# Side-chain swaps in a nanobody against nitrogen regulation protein NR(I)

The surface covered on the bacterial nitrogen regulation protein NR(I) spanned two helices, a strand and their adjoining loops. It combined leucine, alanine and valine side chains with glutamines and glutamates. The binder was a nanobody, a single antibody domain with three recognition loops, CDR1 to CDR3.

Target sequence: MMKPLKILIVEDEAAIRRAMQRMLSRMGHEILLAANGEEAAQLLRSHTPDVILMDLRMPGMPGETLYHLIAGQYPKLKSRVIVMTGDPEAEEHYEWLELNQLPVLMKPFEFSQLEALLRALFAGQEEQEQQDNHQG

Starting nanobody: EVQLVESGGGLVQPGGSLRLSCVGSGRISGWVELGWYRQAPGQEPEFLARIVLNGATDYADSVKGRFTISRDLAKSTVYLQMDYLKPEDTAVYYCNAEDPGRGLDAWGQGTQVTVSS

In silico complex, binder last:
């Protein structure tokens, strides 16, 4: 059984954002929602999520730009970002994803795939204590 | 597709050490779960070690304290340091990578380790 996480979801499509919130809340997680990178940046000034799920393709601030802001300003979160994309091998994303070694959740996805990524990211933190993992 | 290539196997005396390497193709983004398995002739494959995305490790009891899994993500490489080798460690050693977010499950071709006088 996975311990509850505080999850920031950055997703511009409201239906997807709500579906993710419903499913992750049923798993016991606390959900913060951002419709774009600017909202995500504002939330990060006052909240410390355990993990960020973010879409690469968003109006306004691109996901790559948001990630670099996160890595620069919130270094403990650098290794706790999962990228959501419909085509991780598209030329515009492929090299960036490889350079940053980010886990990818390929859309469309089953929630079991998301659960497996979360388990791998937080292995050893089930119902004990929360730990930051700086290995990477 | 992810392709994995093991190396570092060979012949070693009992009590010796070997370091196995597994190099992944340049398509490995955010390796989520990396592991080592072995199979001796006529036996079922045996899990040995895994390292997951956050760096946490898990070992089979048969090798705990003697084997160490580690990784270098910049080189897309996972390692198995094997110390205090015994004849019963003789097997073909395989690395495995899983990426559930992409639906990938890759295995290497294997590398032979023989522990003999």
């Amino acid at each position: 059984m996975m311990k509850p996480l505080k999850i920031l979801i950055v997703e511009d499509e409201a239906a997807i954002r709500r579906a993710m919130q419903r499913m992750l809340s049923r798993m016991g997680h606390e959900i913060l929602l951002a419709a774009n990178g600017e909202e995500a940046a504002q939330l990060l000034r006052s909240h410390t999520p355990d993990v960020i799920l973010m879409d690469l393709r968003m109006p306004g601030m691109p996901g790559e730009t948001l990630y670099h802001l996160i890595a620069g300003q919130y270094p403990k979160l650098k290794s706790r970002v999962i990228v959501m994309t419909g085509d991780p091998e598209a030329e515009e994303h492929y090299e960036w994803l490889e350079l940053n070694q980010l886990p990818v959740l390929m859309k469309p996805f089953e929630f079991s795939q998301l659960e497996a990524l979360l388990r791998a990211l937080f292995a050893g933190q089930e119902e004990q204590e929360q730990q930051d993992n700086h290995q990477g | 597709e992810v392709q994995l290539v093991e190396s570092g196997g060979g012949l070693v005396q009992p009590g010796g050490s070997l370091r196995l390497s597994c190099v992944g193709s340049g398509r490995i983004s955010g390796w989520v779960e990396l592991g080592w398995y072995r199979q001796a002739p006529g036996q079922e494959p045996e899990f040995l070690a895994r390292i997951v995305l956050n760096g946490a490790t898990d070992y089979a009891d048969s090798v705990k304290g003697r084997f160490t899994i580690s990784r270098d993500l910049a080189k897309s490489t996972v390692y198995l340091q094997m110390d205090y080798l015994k004849p019963e460690d003789t097997a073909v050693y395989y690395c495995n990578a899983e990426d559930p977010g992409r639906g990938l499950d890759a295995w290497g071709q294997g590398t032979q380790v023989t522990v003999s006088s």

All structures and binding changes described here were computed, and none was measured in the laboratory. Residues are numbered sequentially along each chain, not by an antibody scheme.

Initially, CDR1 reached target E89, Y94, E98, L117 and A120. CDR2 covered target P103 and the helix end around A120 to A123, while CDR3 met target V104, M106, Q113 and A116. Each variant was made from the best design so far, the incumbent, and compared with it. All swaps were in the binder.

## G103R

Binder G103, in CDR3, only grazed target Q113. In the G103R mutant, predicted binding was enhanced, and this variant became the incumbent. The arginine packed against Q113 and hydrogen-bonded to it. Its long side chain, tipped with hydrogen-bond donors, probably exploited a polar partner that glycine could hardly reach.

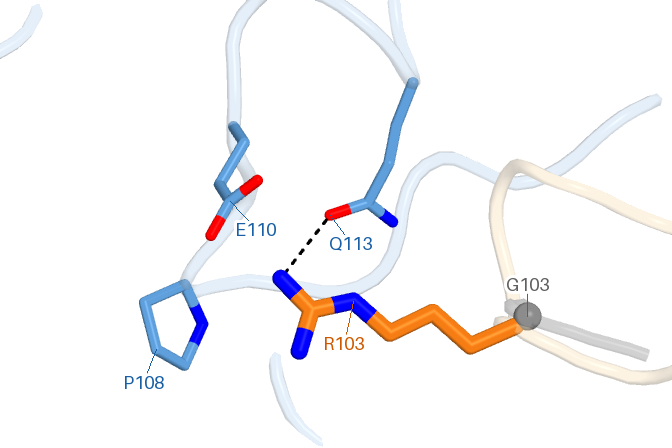
G103R near target P108, E110 and Q113, with the old side chain gray, the new one orange and target residues blue. Dashes in these pictures mark polar contacts in a single prediction; some don't hold up in repeat predictions, and the text doesn't count them.

## S29Y + V52R + P100I

In the incumbent, binder S29 lay against target Q101 and binder V52 against target A120. Binder P100 packed on target A116 and made a backbone hydrogen bond to target Q113. Introducing S29Y + V52R + P100I greatly decreased predicted affinity, and the incumbent stayed. The model found no reliable placement for the variant, so the loss could not be traced to any one swap.

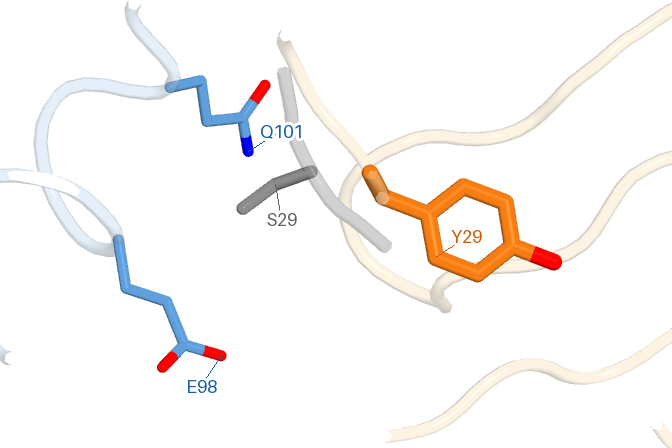
S29Y beside target E98 and Q101, with the variant overlaid on the incumbent's pose.

## S29Y + V32T + V52R

Binder S29 and V52, touching target Q101 and A120, were swapped again, now with binder V32, which rested on target L117. Following these swaps, the modelled complex was far less stable, and the variant was dropped. Its pose was also uncertain. It shared S29Y and V52R with the previous variant, but neither had been isolated.

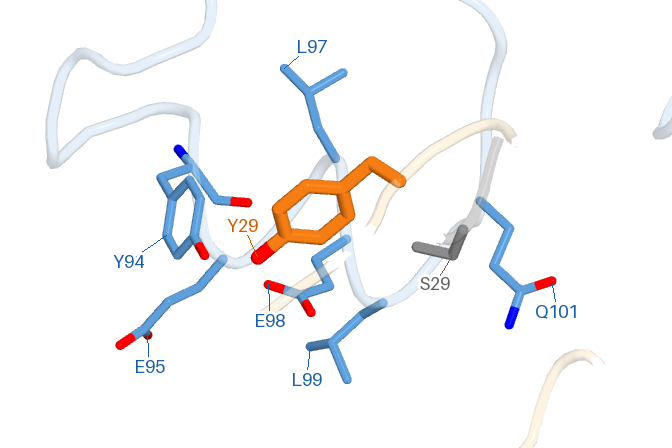
S29Y near target Y94, L97, E98 and Q101, superimposed on the incumbent's pose.

## N54Y

Binder N54, in CDR2, made a backbone-to-backbone hydrogen bond with target A120, bonded to the backbones of target L121 and A123, and packed on L121. One would expect the N54Y variant to bind far more weakly than the incumbent, which was retained.

The tyrosine packed on target S79 and L121 but made none of those bonds. Binder R102 gained target M106, while binder L53 lost target A120 and L121, and binder S29 lost target Q101. In this setting, the new packing apparently did not repay the lost grip on the helix end.

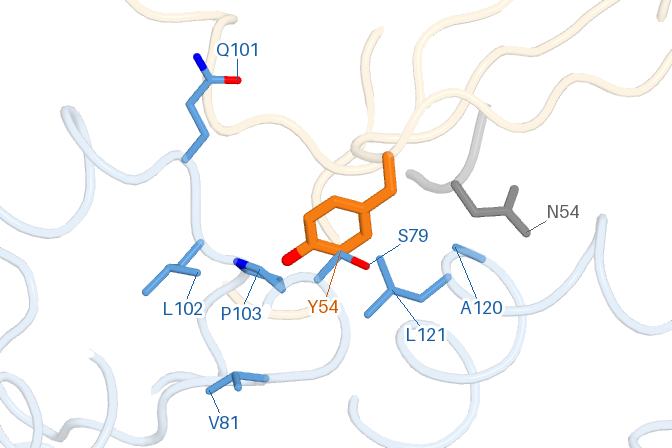
N54Y among target S79, P103, A120 and L121.

## P100I

Binder P100 touched target A116 and bonded through its backbone to target Q113. From the model, it would seem that P100I alone left affinity much lower, and it was not kept. The isoleucine preserved both interactions and added packing on Q113, while binder R102 gained contact with target P88 and a salt bridge to target E89. These contacts did not explain the loss.

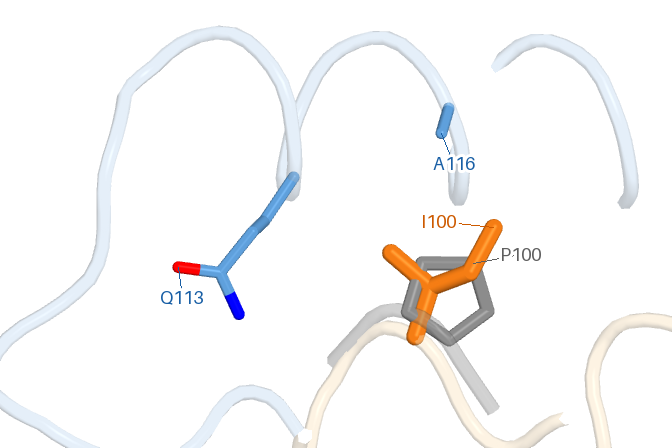
P100I beside target Q113 and A116.

## S29Y + V32T + N54Y

Binder S29 touched target Q101, binder V32 touched target L117, and binder N54 bonded to the target's helix end. With all three swapped, the predicted hold on the target was far looser, and the incumbent remained. No dependable pose emerged. Evidently the two CDR1 swaps were not enough to offset N54Y.

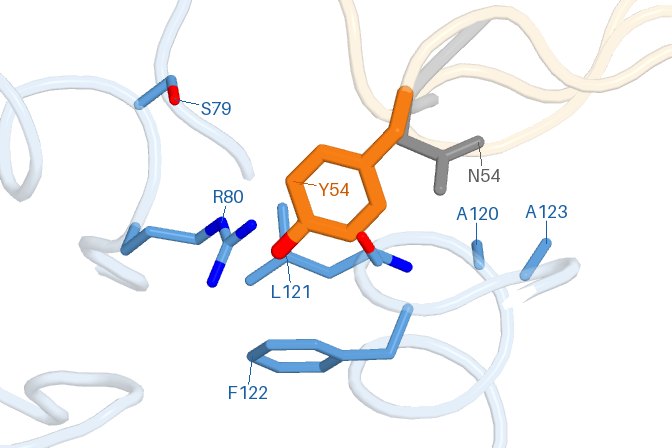
N54Y near target S79, R80 and A120 to A123, overlaid on the incumbent's pose.

## N54F + A56P + D99S

Next to binder N54 and its hydrogen bonds, binder A56 packed on target A123. In CDR3, D99 brushed target V104. In the N54F + A56P + D99S mutant, predicted binding was sharply diminished, and the variant was discarded. It could not be placed with confidence. Phenylalanine has no side-chain hydrogen-bond donor and proline restricts the backbone, but the swaps' effects could not be separated.

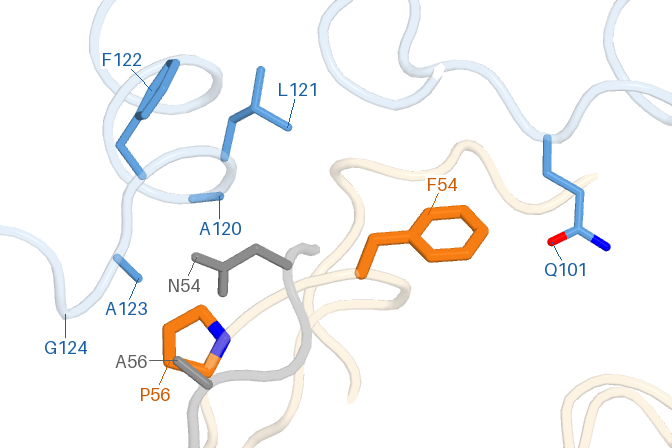
N54F and A56P near target Q101 and A120 to G124, superimposed on the incumbent's pose.

## S29T + N54M + P100E

These swaps involved every loop: binder S29 at target Q101, binder N54 at the target's helix end, and binder P100 at target Q113 and A116. Introducing them greatly decreased computed affinity, so none was kept. The binding geometry was unresolved. Removing asparagine's amide or placing a charge beside target A116 could each have contributed.

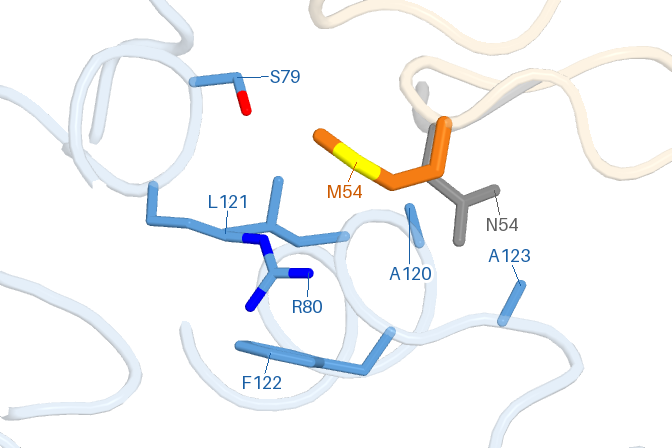
N54M near target S79, R80 and A120 to A123, laid onto the incumbent's pose.

## G26K + L53W + R102M

Binder G26 had no steady contact, binder L53 packed on target P103, A120 and L121, and binder R102 packed on target V104. Following G26K + L53W + R102M, the predicted complex was less stable, and the incumbent stood.

The lysine merely grazed target Y94, and the methionine packed on target P88, V104 and M106. The tryptophan kept target P103 and L121, reached S79 and bonded to the Q101 backbone, but left A120. Binder N54 lost its backbone bond to target A120, and binder S29 lost target Q101. A shift of CDR2 may have outweighed the added contacts, though no swap was isolated.

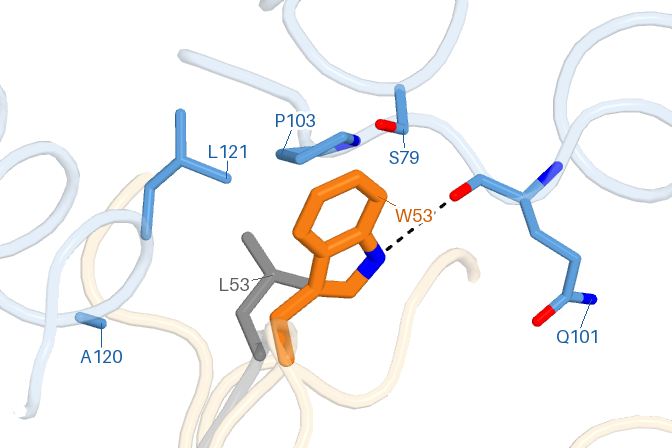
L53W among target S79, Q101, P103, A120 and L121.

## N54Q

This swap lengthened binder N54, which bonded to the backbone of target A120, L121 and A123, by one methylene group. One would expect the N54Q variant to bind much more weakly, and it was set aside.

The glutamine still packed on target L121 but bonded instead to the side chain and backbone of target S79. Binder V52 and L53 both lost target A120, while framework L73 gained target Q101. Keeping the amide was not sufficient, probably because the extra length changed how the loop sat.

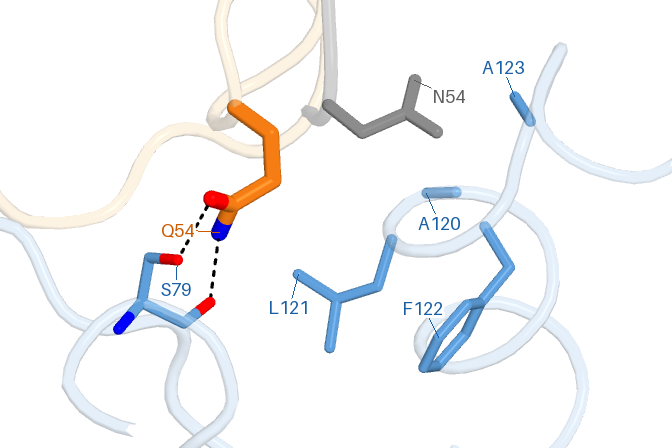
N54Q near target S79 and A120 to A123.

## V52R

Binder V52 made a small nonpolar contact with target A120. The prediction suggested that V52R left affinity far lower, so valine stayed. No convincing pose was found. A long, charged side chain plausibly fits poorly against this alanine, which would also agree with both earlier combinations containing V52R.

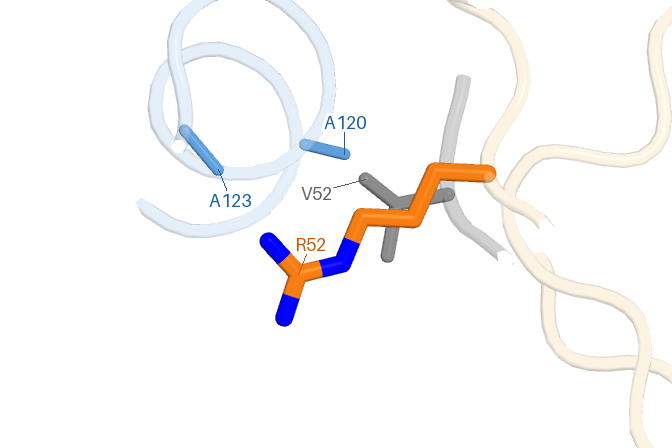
V52R beside target A120 and A123.

## G101L

Binder G101 formed a backbone-to-backbone hydrogen bond with target M106, and its backbone also bonded to target Q113. The change was G101L, and the predicted hold was much looser, leaving the incumbent in place. The pose was uncertain. Glycine probably allowed a close backbone approach that left little room for a side chain.

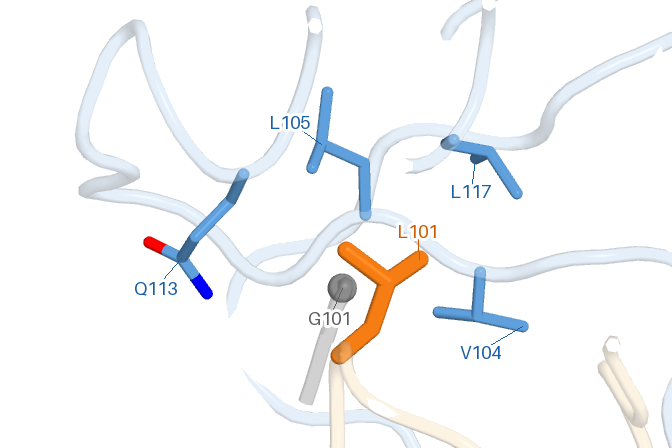
G101L among target V104, L105, Q113 and L117.

## V32P

Binder V32, in CDR1, packed against target L117. In the V32P mutant, modelled binding was severely diminished, and the swap was not retained. The model could not settle on a pose. Proline removes a backbone hydrogen-bond donor and restricts rotation, so it may have distorted the loop.

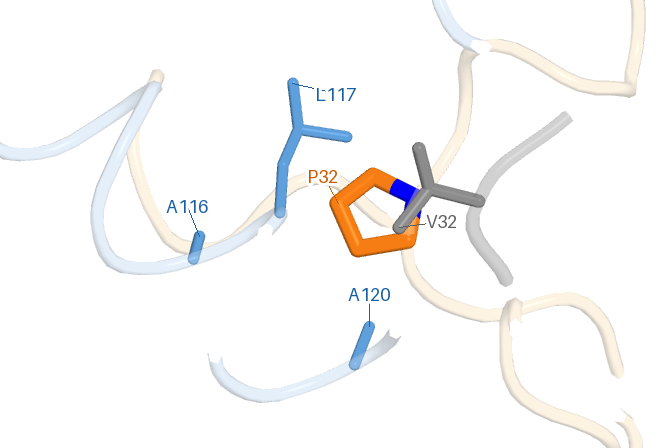
V32P near target A116, L117 and A120.

## R27K + D99E + R103Q

Binder R27 formed a salt bridge with target E89 and packed on target Y94 and E98. Binder D99 lightly touched target V104, and binder R103 packed and bonded against target Q113. Introducing R27K + D99E + R103Q greatly decreased predicted affinity, and the incumbent was kept. No trustworthy pose resulted. Although the swaps looked mild, they removed two guanidinium groups, whose bonding geometry lysine and glutamine may not reproduce. Individual effects remained unknown.

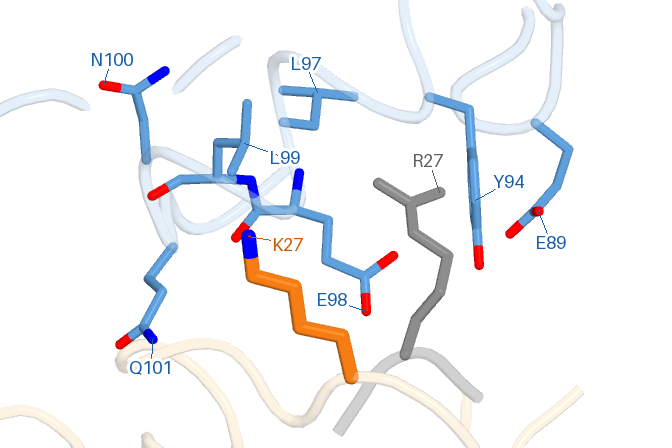
R27K near target E89, Y94 and E98, overlaid on the incumbent's pose.

## S29Y + N54Y + P100I

Binder S29 still touched target Q101, binder N54 bonded to the target's helix end, and binder P100 met target Q113 and A116. Following S29Y + N54Y + P100I, the predicted complex was more stable, and this variant became the incumbent.

Binder Y29 packed on target L97 and E98, and binder Y54 on target R80, L121 and F122. Binder I100 kept the Q113 bond and packed on target A116 and L117. Binder V32 gained target L121 and binder L73 gained target Q101, while binder V52 and L53 lost target A120.

N54Y and P100I had each been strongly unfavorable alone, so the effects were not additive. Together, the three larger side chains may have supported a shifted fit with more hydrophobic packing, compensating for the asparagine's lost bonds.

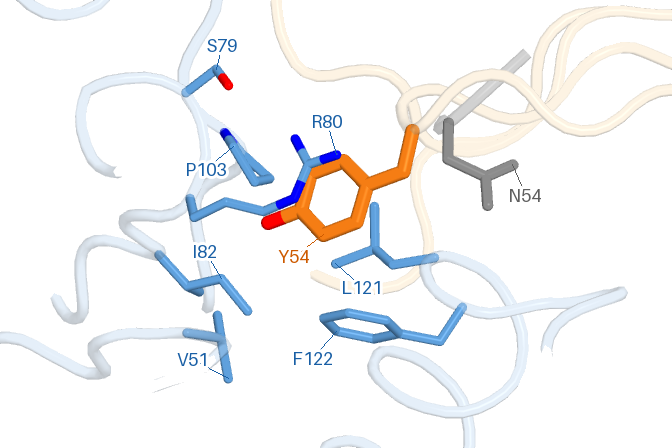
N54Y among target V51, R80, I82, L121 and F122.

## A56G + I100T + G101Y

In the new incumbent, binder A56 barely reached target A123, and binder I100 packed on target A116 and L117. The backbones of binder I100 and G101 bonded to target Q113, and G101 also to target M106. One would expect the A56G + I100T + G101Y variant to bind far more weakly, and it was dropped. Its placement was unreliable. Crowding at binder position 101 would agree with G101L, although the other swaps could have contributed.

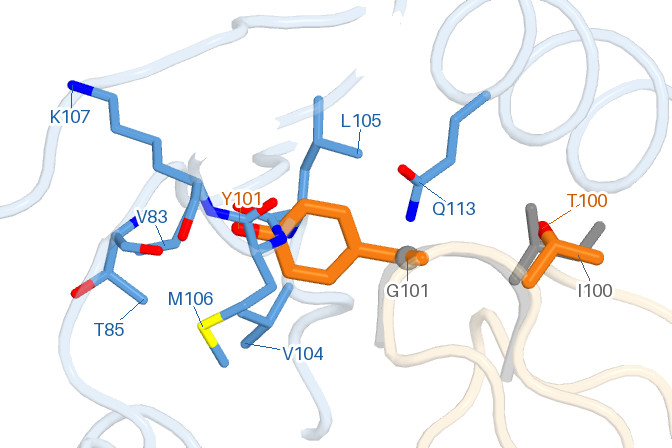
G101Y and I100T near target V104, L105, M106 and Q113, superimposed on the incumbent's pose.

## V32T

Binder V32 now packed on target L117, A120 and L121. It would seem that V32T left predicted affinity higher, and the swap was kept. Threonine, branched like valine and similar in size, preserved all three contacts. Binder G30 gained a backbone hydrogen bond to target Q101, suggesting a helpful adjustment of CDR1.

This variant differed from the unfavorable S29Y + V32T + N54Y variant only by P100I. The isoleucine therefore mattered greatly to the prediction in this background, despite its cost alone.

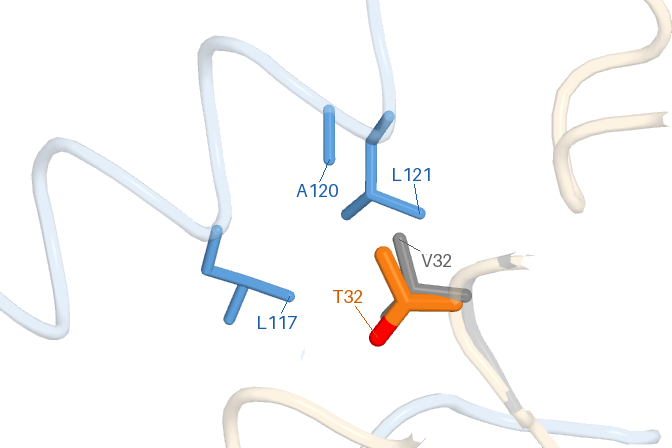
V32T against target L117, A120 and L121.

## The resulting design

The best design overall carried S29Y + V32T + N54Y + P100I + G103R. It was predicted to bind far better than the starting nanobody, with a confidently modelled interface.

Final sequence: EVQLVESGGGLVQPGGSLRLSCVGSGRIYGWTELGWYRQAPGQEPEFLARIVLYGATDYADSVKGRFTISRDLAKSTVYLQMDYLKPEDTAVYYCNAEDIGRRLDAWGQGTQVTVSS

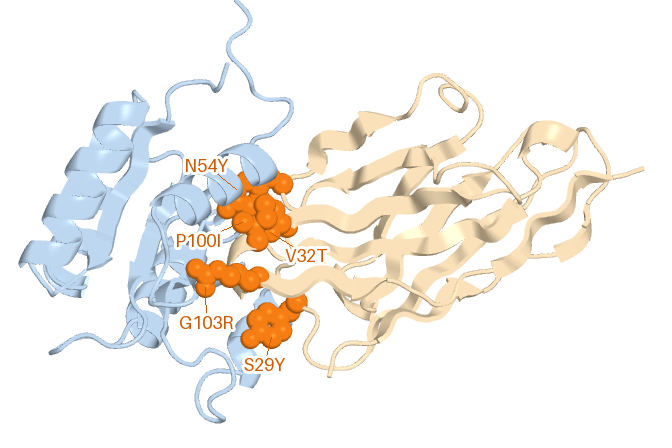
The final complex, with the target pale blue, the binder pale orange and side chains that differ from the start as orange spheres.

## What the target wants from a binder

The predictions favored covering the target's hydrophobic helix face, from A116 to F122, with binder T32, L53, Y54 and I100. Position 32 suited a small branched side chain, 53 a leucine and 100 an isoleucine, with aromatic rings at 54 and at 29, which faced target Y94, L97 and E98. The two tyrosines and the isoleucine were favored as a set. Without those partners, asparagine was preferred at 54 and proline at 100.

Polar contacts surrounded this packing. The favored design had arginines at binder positions 27 and 102, forming salt bridges with target E89, and at 103, bonding to target Q113. Only the last was tested individually. Glycine at binder position 101 brought the backbone against target M106 and Q113.

The predictions argued against bulk at binder position 101, arginine at 52, proline at 32 and glutamine at 54. They also cautioned against judging a swap by its new contacts alone, or assuming that its effect will carry over to another background.